# A minibinder against a Thalassotalea STAS/SEC14 domain protein

The surface we are looking at is a stretch of helix and the loops beside it, hydrophobic side chains bordered by charged ones. It belongs to a STAS/SEC14 domain-containing protein from Thalassotalea, and a helical binder of 65 residues lies across it.

Our target: MNKQFSAHGYCEIEVADNIIYIDAFGPWNEEYFEILHQKLMATRGLVDQNNFGVYLQPKGEAIATVNGVTKHTAFLMQSKVKVVAINLSECDTKFVTKDLCARIYTSCDIKHQFFDDKDQAQAWLGSFIQTVD

Our starting binder: SKKEREELIKEIKKKLDEIEARGKIENEIEKIFLQNALPALINGPDDEEFRKLKERIRRVLRKLQ

Structure prediction before any mutation:
Amino acid sequence: MNKQFSAHGYCEIEVADNIIYIDAFGPWNEEYFEILHQKLMATRGLVDQNNFGVYLQPKGEAIATVNGVTKHTAFLMQSKVKVVAINLSECDTKFVTKDLCARIYTSCDIKHQFFDDKDQAQAWLGSFIQTVD
Amino acid sequence: SKKEREELIKEIKKKLDEIEARGKIENEIEKIFLQNALPALINGPDDEEFRKLKERIRRVLRKLQ
């Protein structure tokens, strides 16, 4: 009864070659991050926990509520993610979103880089994430 | 970079111009945008244009909700 708001935004997640690919459609509230975190926890058996990366493609108005940022930062502080590549090519709020992402990842001491091209982002991730069987 | 700073300012000004012309914040998305824009300006260079934008954002958040 007192849950006034459902999740805003949604994501689509795929896993391949120790990389978690996230298409994240903004804007995002804390309820969205609860769902995102549950989905990410479900992927942990699909990647090498000591050698995985994330490809993030923020889309639309890819911005977050203050409480959402706090919740996501706390989750990432517990993460073993090695590197994150952020492709801003479909983001409508590129420069605000770039600052937002940089703050979150820097505060968690997570290596990250921004791109406008998926192939370049994947190549960069590949330089850190071993795919040899 | 200087070009990225110019684009950030342009992005923020466009949203502020829309809100001020309407005389109110239309929805939660616009409020979230402004709340995200403030930190981006605070961490930027200490110049008059950034200072003016921060004050415009604060005024809009106080008065046009």

The binder's first helix meets the target around Phe95 and Val96, and its Glu4 forms a salt bridge with target Lys98. Its second helix runs from the target's Pro27 and Glu61, past Ile63, to Asp99 and Arg103.

All the structures and binding outcomes here are computed, and none has been measured. Each round mutates the best design so far, the incumbent, and is judged against it.

## 1. Position 39

We change the binder's proline 39 to glutamate, and the prediction is enhanced binding. Proline rests against target Arg103, whereas glutamate only grazes it. The gain may come from a negative charge near that arginine, or from relieving the second helix of a proline. This variant becomes the incumbent.

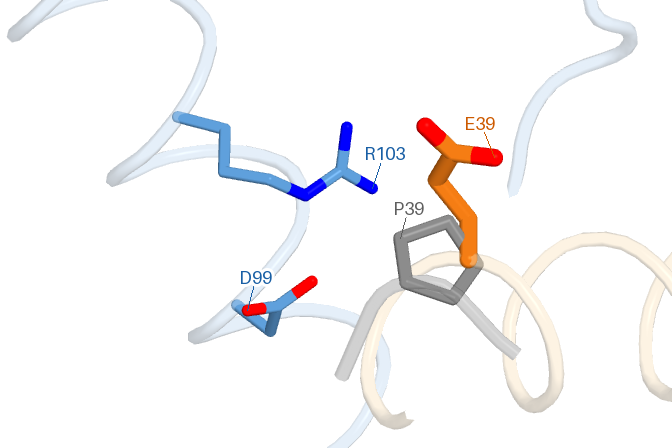
Proline 39 to glutamate beside target Asp99 and Arg103, with the old side chain gray, the new one orange and target residues blue. Dashes in these pictures mark polar contacts in a single prediction; the discussion ignores those that don't recur across predictions.

## 2. Positions 7 and 39

With glutamate 7 to phenylalanine and glutamate 39 to glutamine, predicted binding is far worse. Residue 7 still lies against target Phe95, and Gln39 leans more fully on Arg103. Both mutations remove a negative charge, which may matter, but we cannot apportion the loss.

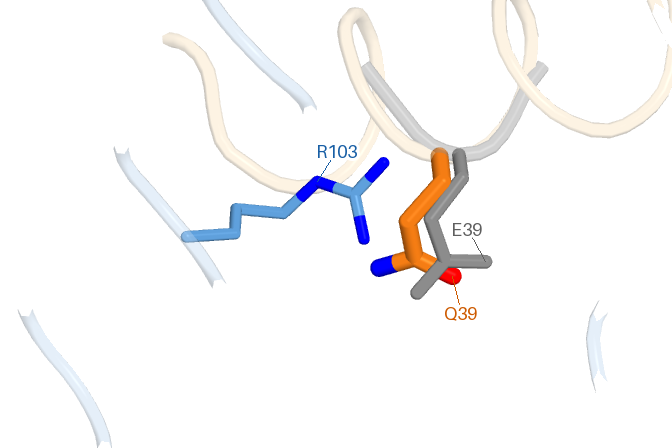
Glutamate 39 to glutamine, beside target Arg103.

## 3. Positions 8 and 29

The variant carrying leucine 8 to phenylalanine and isoleucine 29 to leucine is modelled as a badly compromised binder. In the incumbent, Leu8 sits on target Phe95 and Val96, and Ile29 on Pro27 and Glu61. The variant cannot be placed reliably, and either change of shape could be responsible.

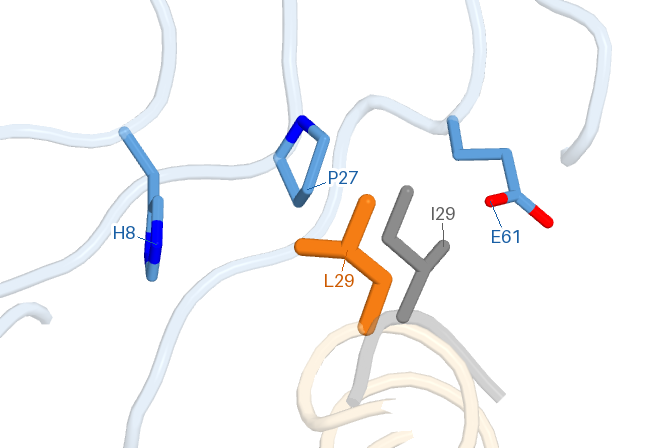
Isoleucine 29 to leucine, with target His8, Pro27 and Glu61.

## 4. Position 36

Asparagine 36 to tryptophan strongly disfavors predicted binding. Asparagine touches target Ile63 and hydrogen-bonds to the backbone of Ala64. Tryptophan keeps that bond but reaches Val66, Val69 and Leu100, and the binder shifts. Its Glu4 loses the salt bridge, while Glu7 and Leu8 give up target Phe95 to Ala40, Pro45 and Glu49. The ring seems too bulky for the original arrangement.

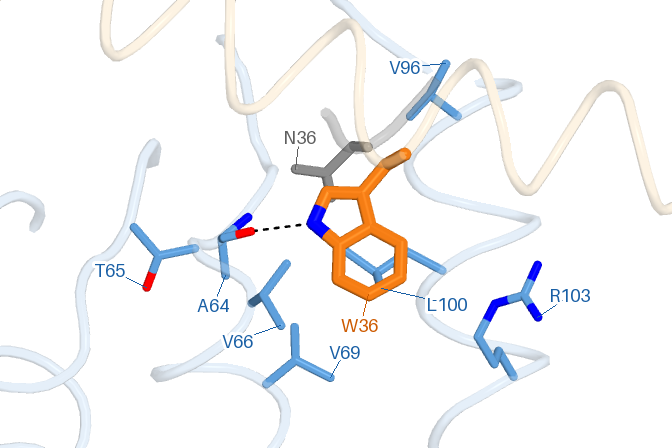
Asparagine 36 to tryptophan, among target residues including Ala64, Val66, Val69 and Leu100.

## 5. Position 22

We mutate arginine 22 to alanine, and the binder's modelled grip loosens greatly. This first-helix arginine has no lasting contact with the target, yet without it no dependable complex emerges. The contacts offer no explanation, though it might support the binder's own fold.

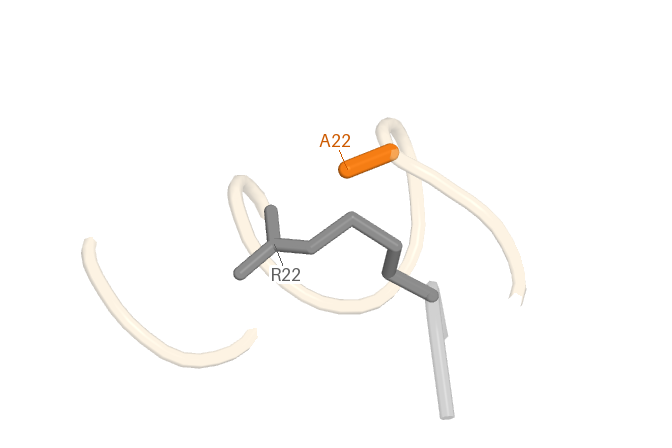
Arginine 22 to alanine, laid onto the earlier pose, with no target residue close enough to draw.

## 6. Position 3

Lysine 3 to glutamate renders the binder much less potent in the prediction. Lys3, near the start of the first helix, has no regular partner on the target, but reversing its charge leaves the binding mode uncertain. The interface does not tell us why.

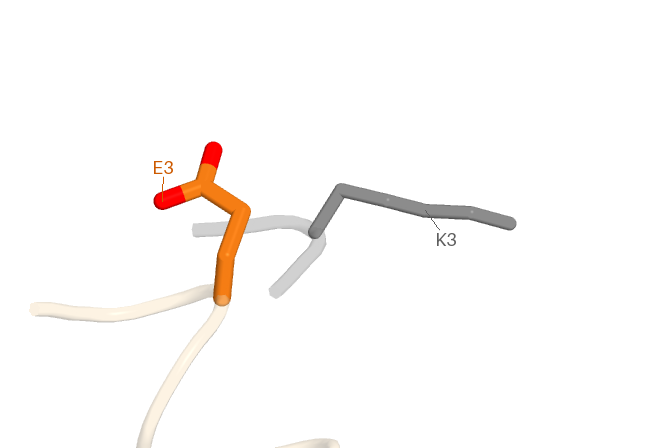
Lysine 3 to glutamate, laid onto the earlier pose, with no target residue within drawing range.

## 7. Position 40

Next is alanine 40 to arginine, and what follows is a large predicted impairment. Alanine sits against target Asp99, so we might imagine arginine making a salt bridge. Instead the binder finds no convincing position, perhaps because there is room only for a small side chain.

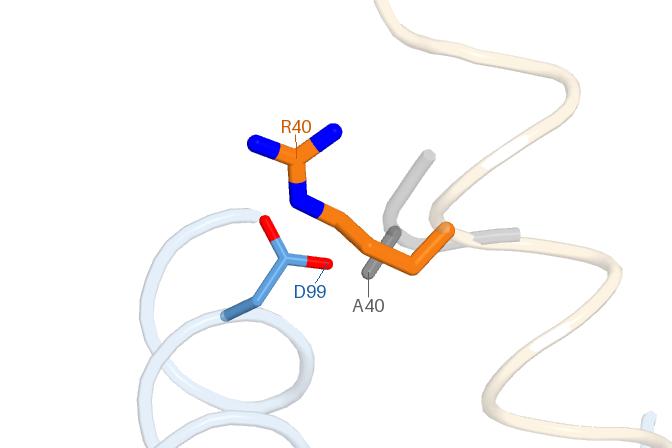
Alanine 40 to arginine, beside target Asp99.

## 8. Position 36

Under asparagine 36 to isoleucine, computed binding is much worse. Isoleucine nestles among target Ile63, Ala64, Val96 and Leu100, but its side chain cannot hydrogen-bond to the Ala64 backbone. Since tryptophan keeps that bond and also fares badly, I infer that this site needs both modest size and a polar group.

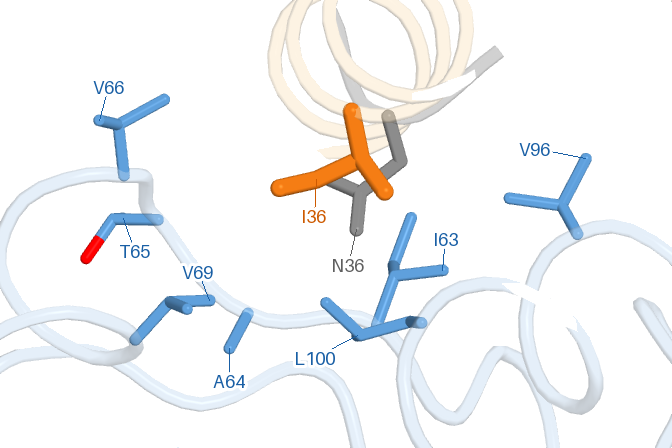
Asparagine 36 to isoleucine, among target residues including Ile63, Ala64, Val96 and Leu100.

## 9. Position 29

The isoleucine 29 to methionine variant behaves as a weaker binder in the model. Isoleucine touches both Pro27 and Glu61 of the target, while methionine keeps only Pro27. A long, flexible chain may fit these loops less well than a compact one.

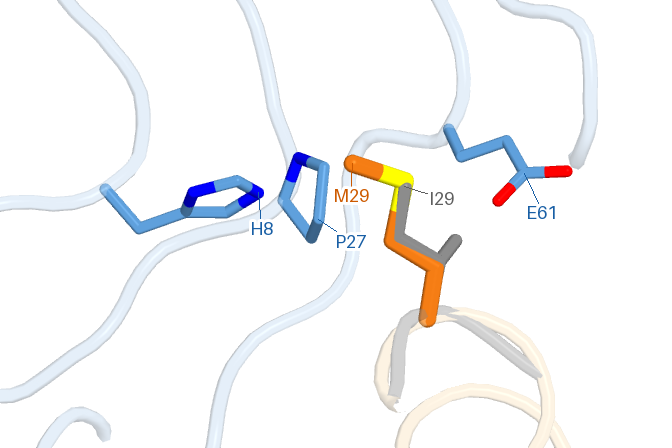
Isoleucine 29 to methionine, with target His8, Pro27 and Glu61.

## 10. Position 29

Isoleucine 29 to threonine favors predicted binding. Threonine keeps the contacts with target Pro27 and Glu61. Like isoleucine, and unlike leucine or methionine, it branches right next to the backbone, and its hydroxyl plausibly makes it a better neighbor for a glutamate. Thr29 joins Glu39 in the incumbent.

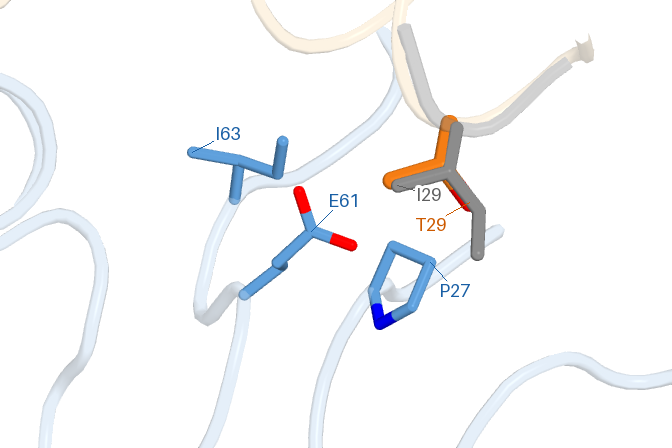
Isoleucine 29 to threonine, with target Pro27, Glu61 and Ile63.

## 11. Positions 33 and 37

We combine phenylalanine 33 to tryptophan with alanine 37 to tyrosine, and the computed hold on the target slackens sharply. Phe33 lies against target Ile63, Thr93 and Val96, and Ala37 just brushes Val96. With both enlarged, the complex has no trustworthy geometry. Crowding seems likely, from either or both.

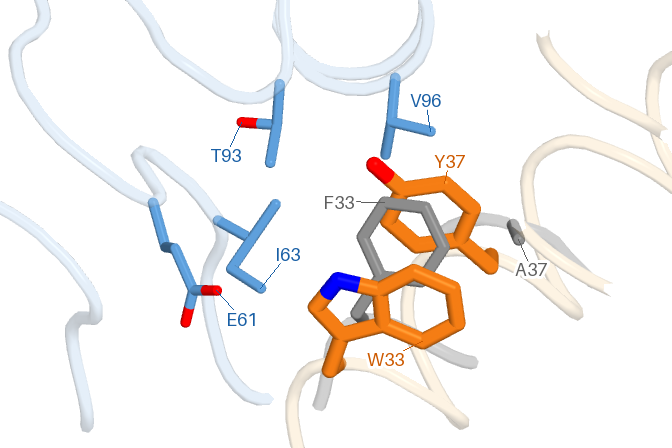
Phenylalanine 33 to tryptophan and alanine 37 to tyrosine, with target Glu61, Ile63, Thr93 and Val96.

## 12. Positions 43 and 50

Asparagine 43 to histidine, together with phenylalanine 50 to tyrosine, makes the binder more potent by prediction. Residue 43 meets target Arg103 before and after, and a histidine ring could offer arginine a broader face. Residue 50, in the third helix, makes no persistent target contact in either form. We cannot divide the credit, and both mutations enter the incumbent.

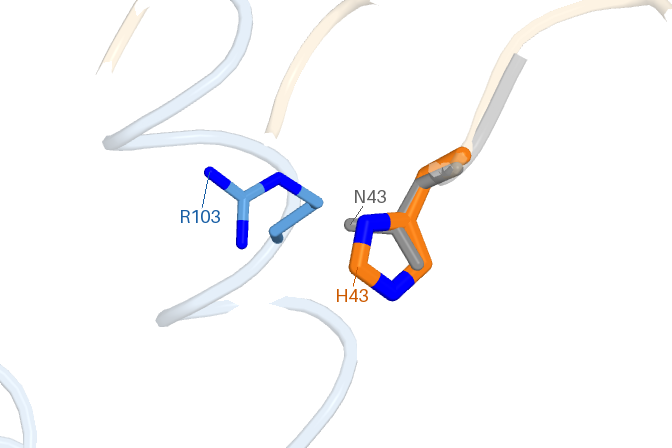
Asparagine 43 to histidine, beside target Arg103.

## 13. Position 37

The binder now takes alanine 37 to glutamine, and predicted binding is severely impaired. Alanine only skims target Val96, yet glutamine leaves the model unable to settle on a complex. As with tyrosine earlier, there may be too little space for a longer side chain.

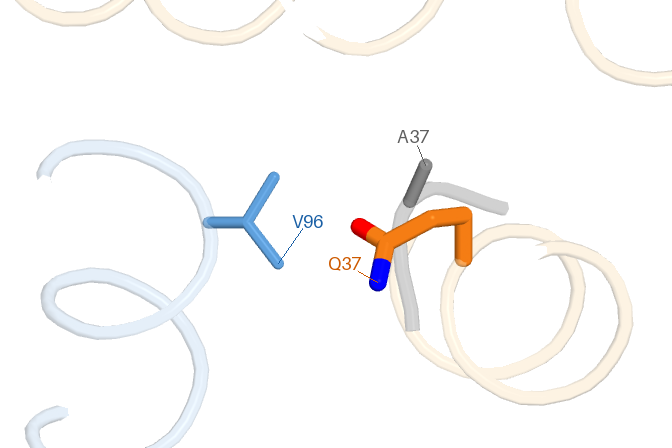
Alanine 37 to glutamine, beside target Val96.

## 14. Positions 39 and 43

With glutamate 39 to proline and histidine 43 to asparagine, both returns to the starting sequence, expected binding is worse. Glu39 lightly touches target Asp99 and Arg103, and proline sits more firmly on Arg103. At position 43, close contact with that arginine fades to a graze. This supports the incumbent's pair without separating their contributions.

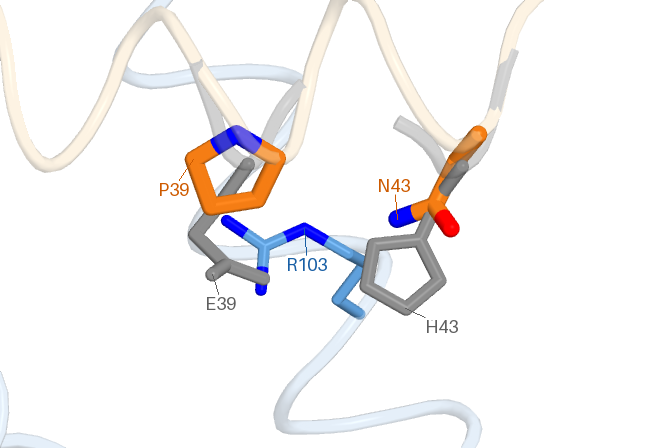
Glutamate 39 to proline and histidine 43 to asparagine, beside target Arg103.

## 15. Position 31

The lysine 31 to leucine variant is predicted to bind about as well as the incumbent. Although it lies in the second helix, neither side chain consistently engages the target, which may explain the indifference. We keep lysine.

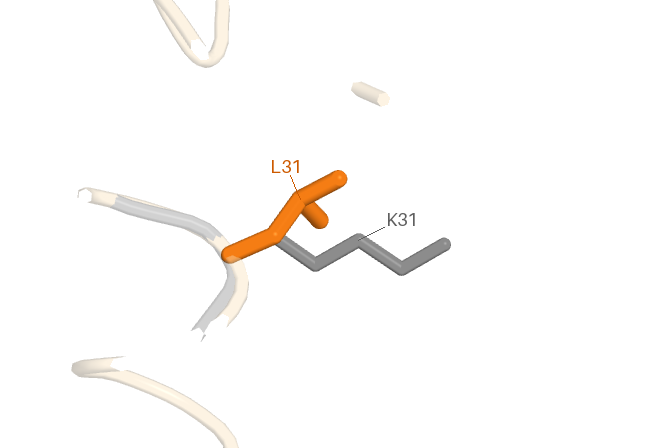
Lysine 31 to leucine, with no target residue near enough to draw.

## 16. Position 11

Glutamate 11 to asparagine heavily disfavors modelled binding. Glutamate lies against target Thr93 and Phe95 and hydrogen-bonds to the backbone of Lys94, Phe95 and Val96, where backbone NH groups at a helix's start suit a carboxylate. The shorter, neutral asparagine loses these bonds and hardly reaches Phe95. New contacts, binder Glu4 with Phe95 and binder Asn36 with Val96, apparently cannot compensate.

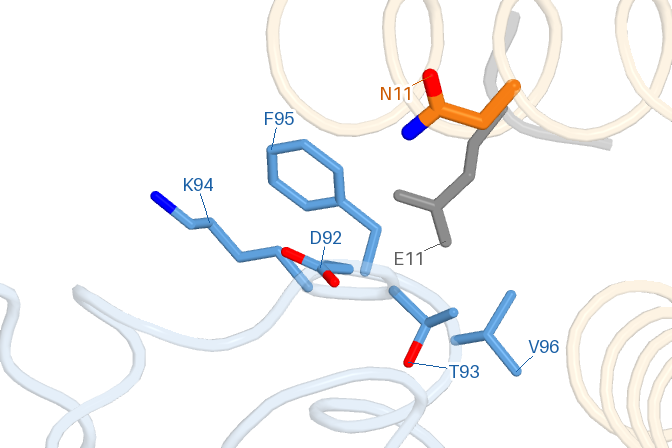
Glutamate 11 to asparagine, with target Asp92, Thr93, Lys94, Phe95 and Val96.

## What this target wants

The best design comes from round 12 and carries Thr29, Glu39, His43 and Tyr50. It is predicted to bind far better than the start, through a confidently modelled interface.

Its sequence: SKKEREELIKEIKKKLDEIEARGKIENETEKIFLQNALEALIHGPDDEEYRKLKERIRRVLRKLQ

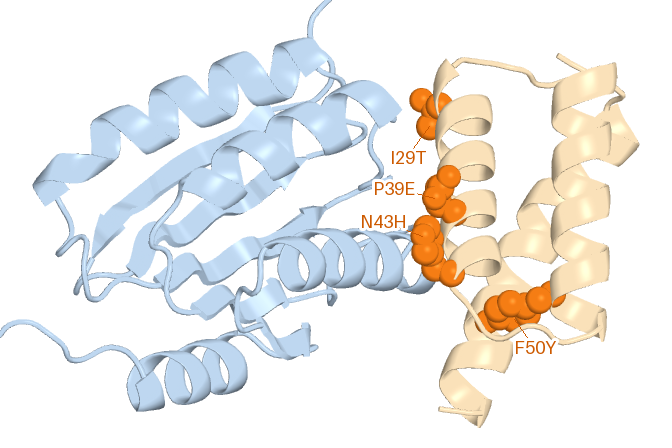
The final complex, target pale blue and binder pale orange, with side chains that differ from the start as orange spheres.

The predictions favor polar binder side chains that reach the target's backbone: Glu11 at the start of the target helix and a compact Asn36 at Ala64. Between them, binder Leu8 and Phe33 cover hydrophobic Phe95, Val96 and Ile63, and Ile32 lies along the Ile63 loop. Binder Glu7 rests on Phe95, and Glu4 pairs with Lys98.

At the edges, they favor a small, branched, polar residue at binder position 29, and glutamate 39 near target Arg103, with histidine 43 supported only in combination. They favor keeping alanine at 37 and 40, and avoiding bulky or purely hydrophobic replacements at 36 or a shorter, neutral one at 11. They also caution against treating residues outside the interface as free to change: Lys31 tolerates its mutation, but Lys3 and Arg22 do not.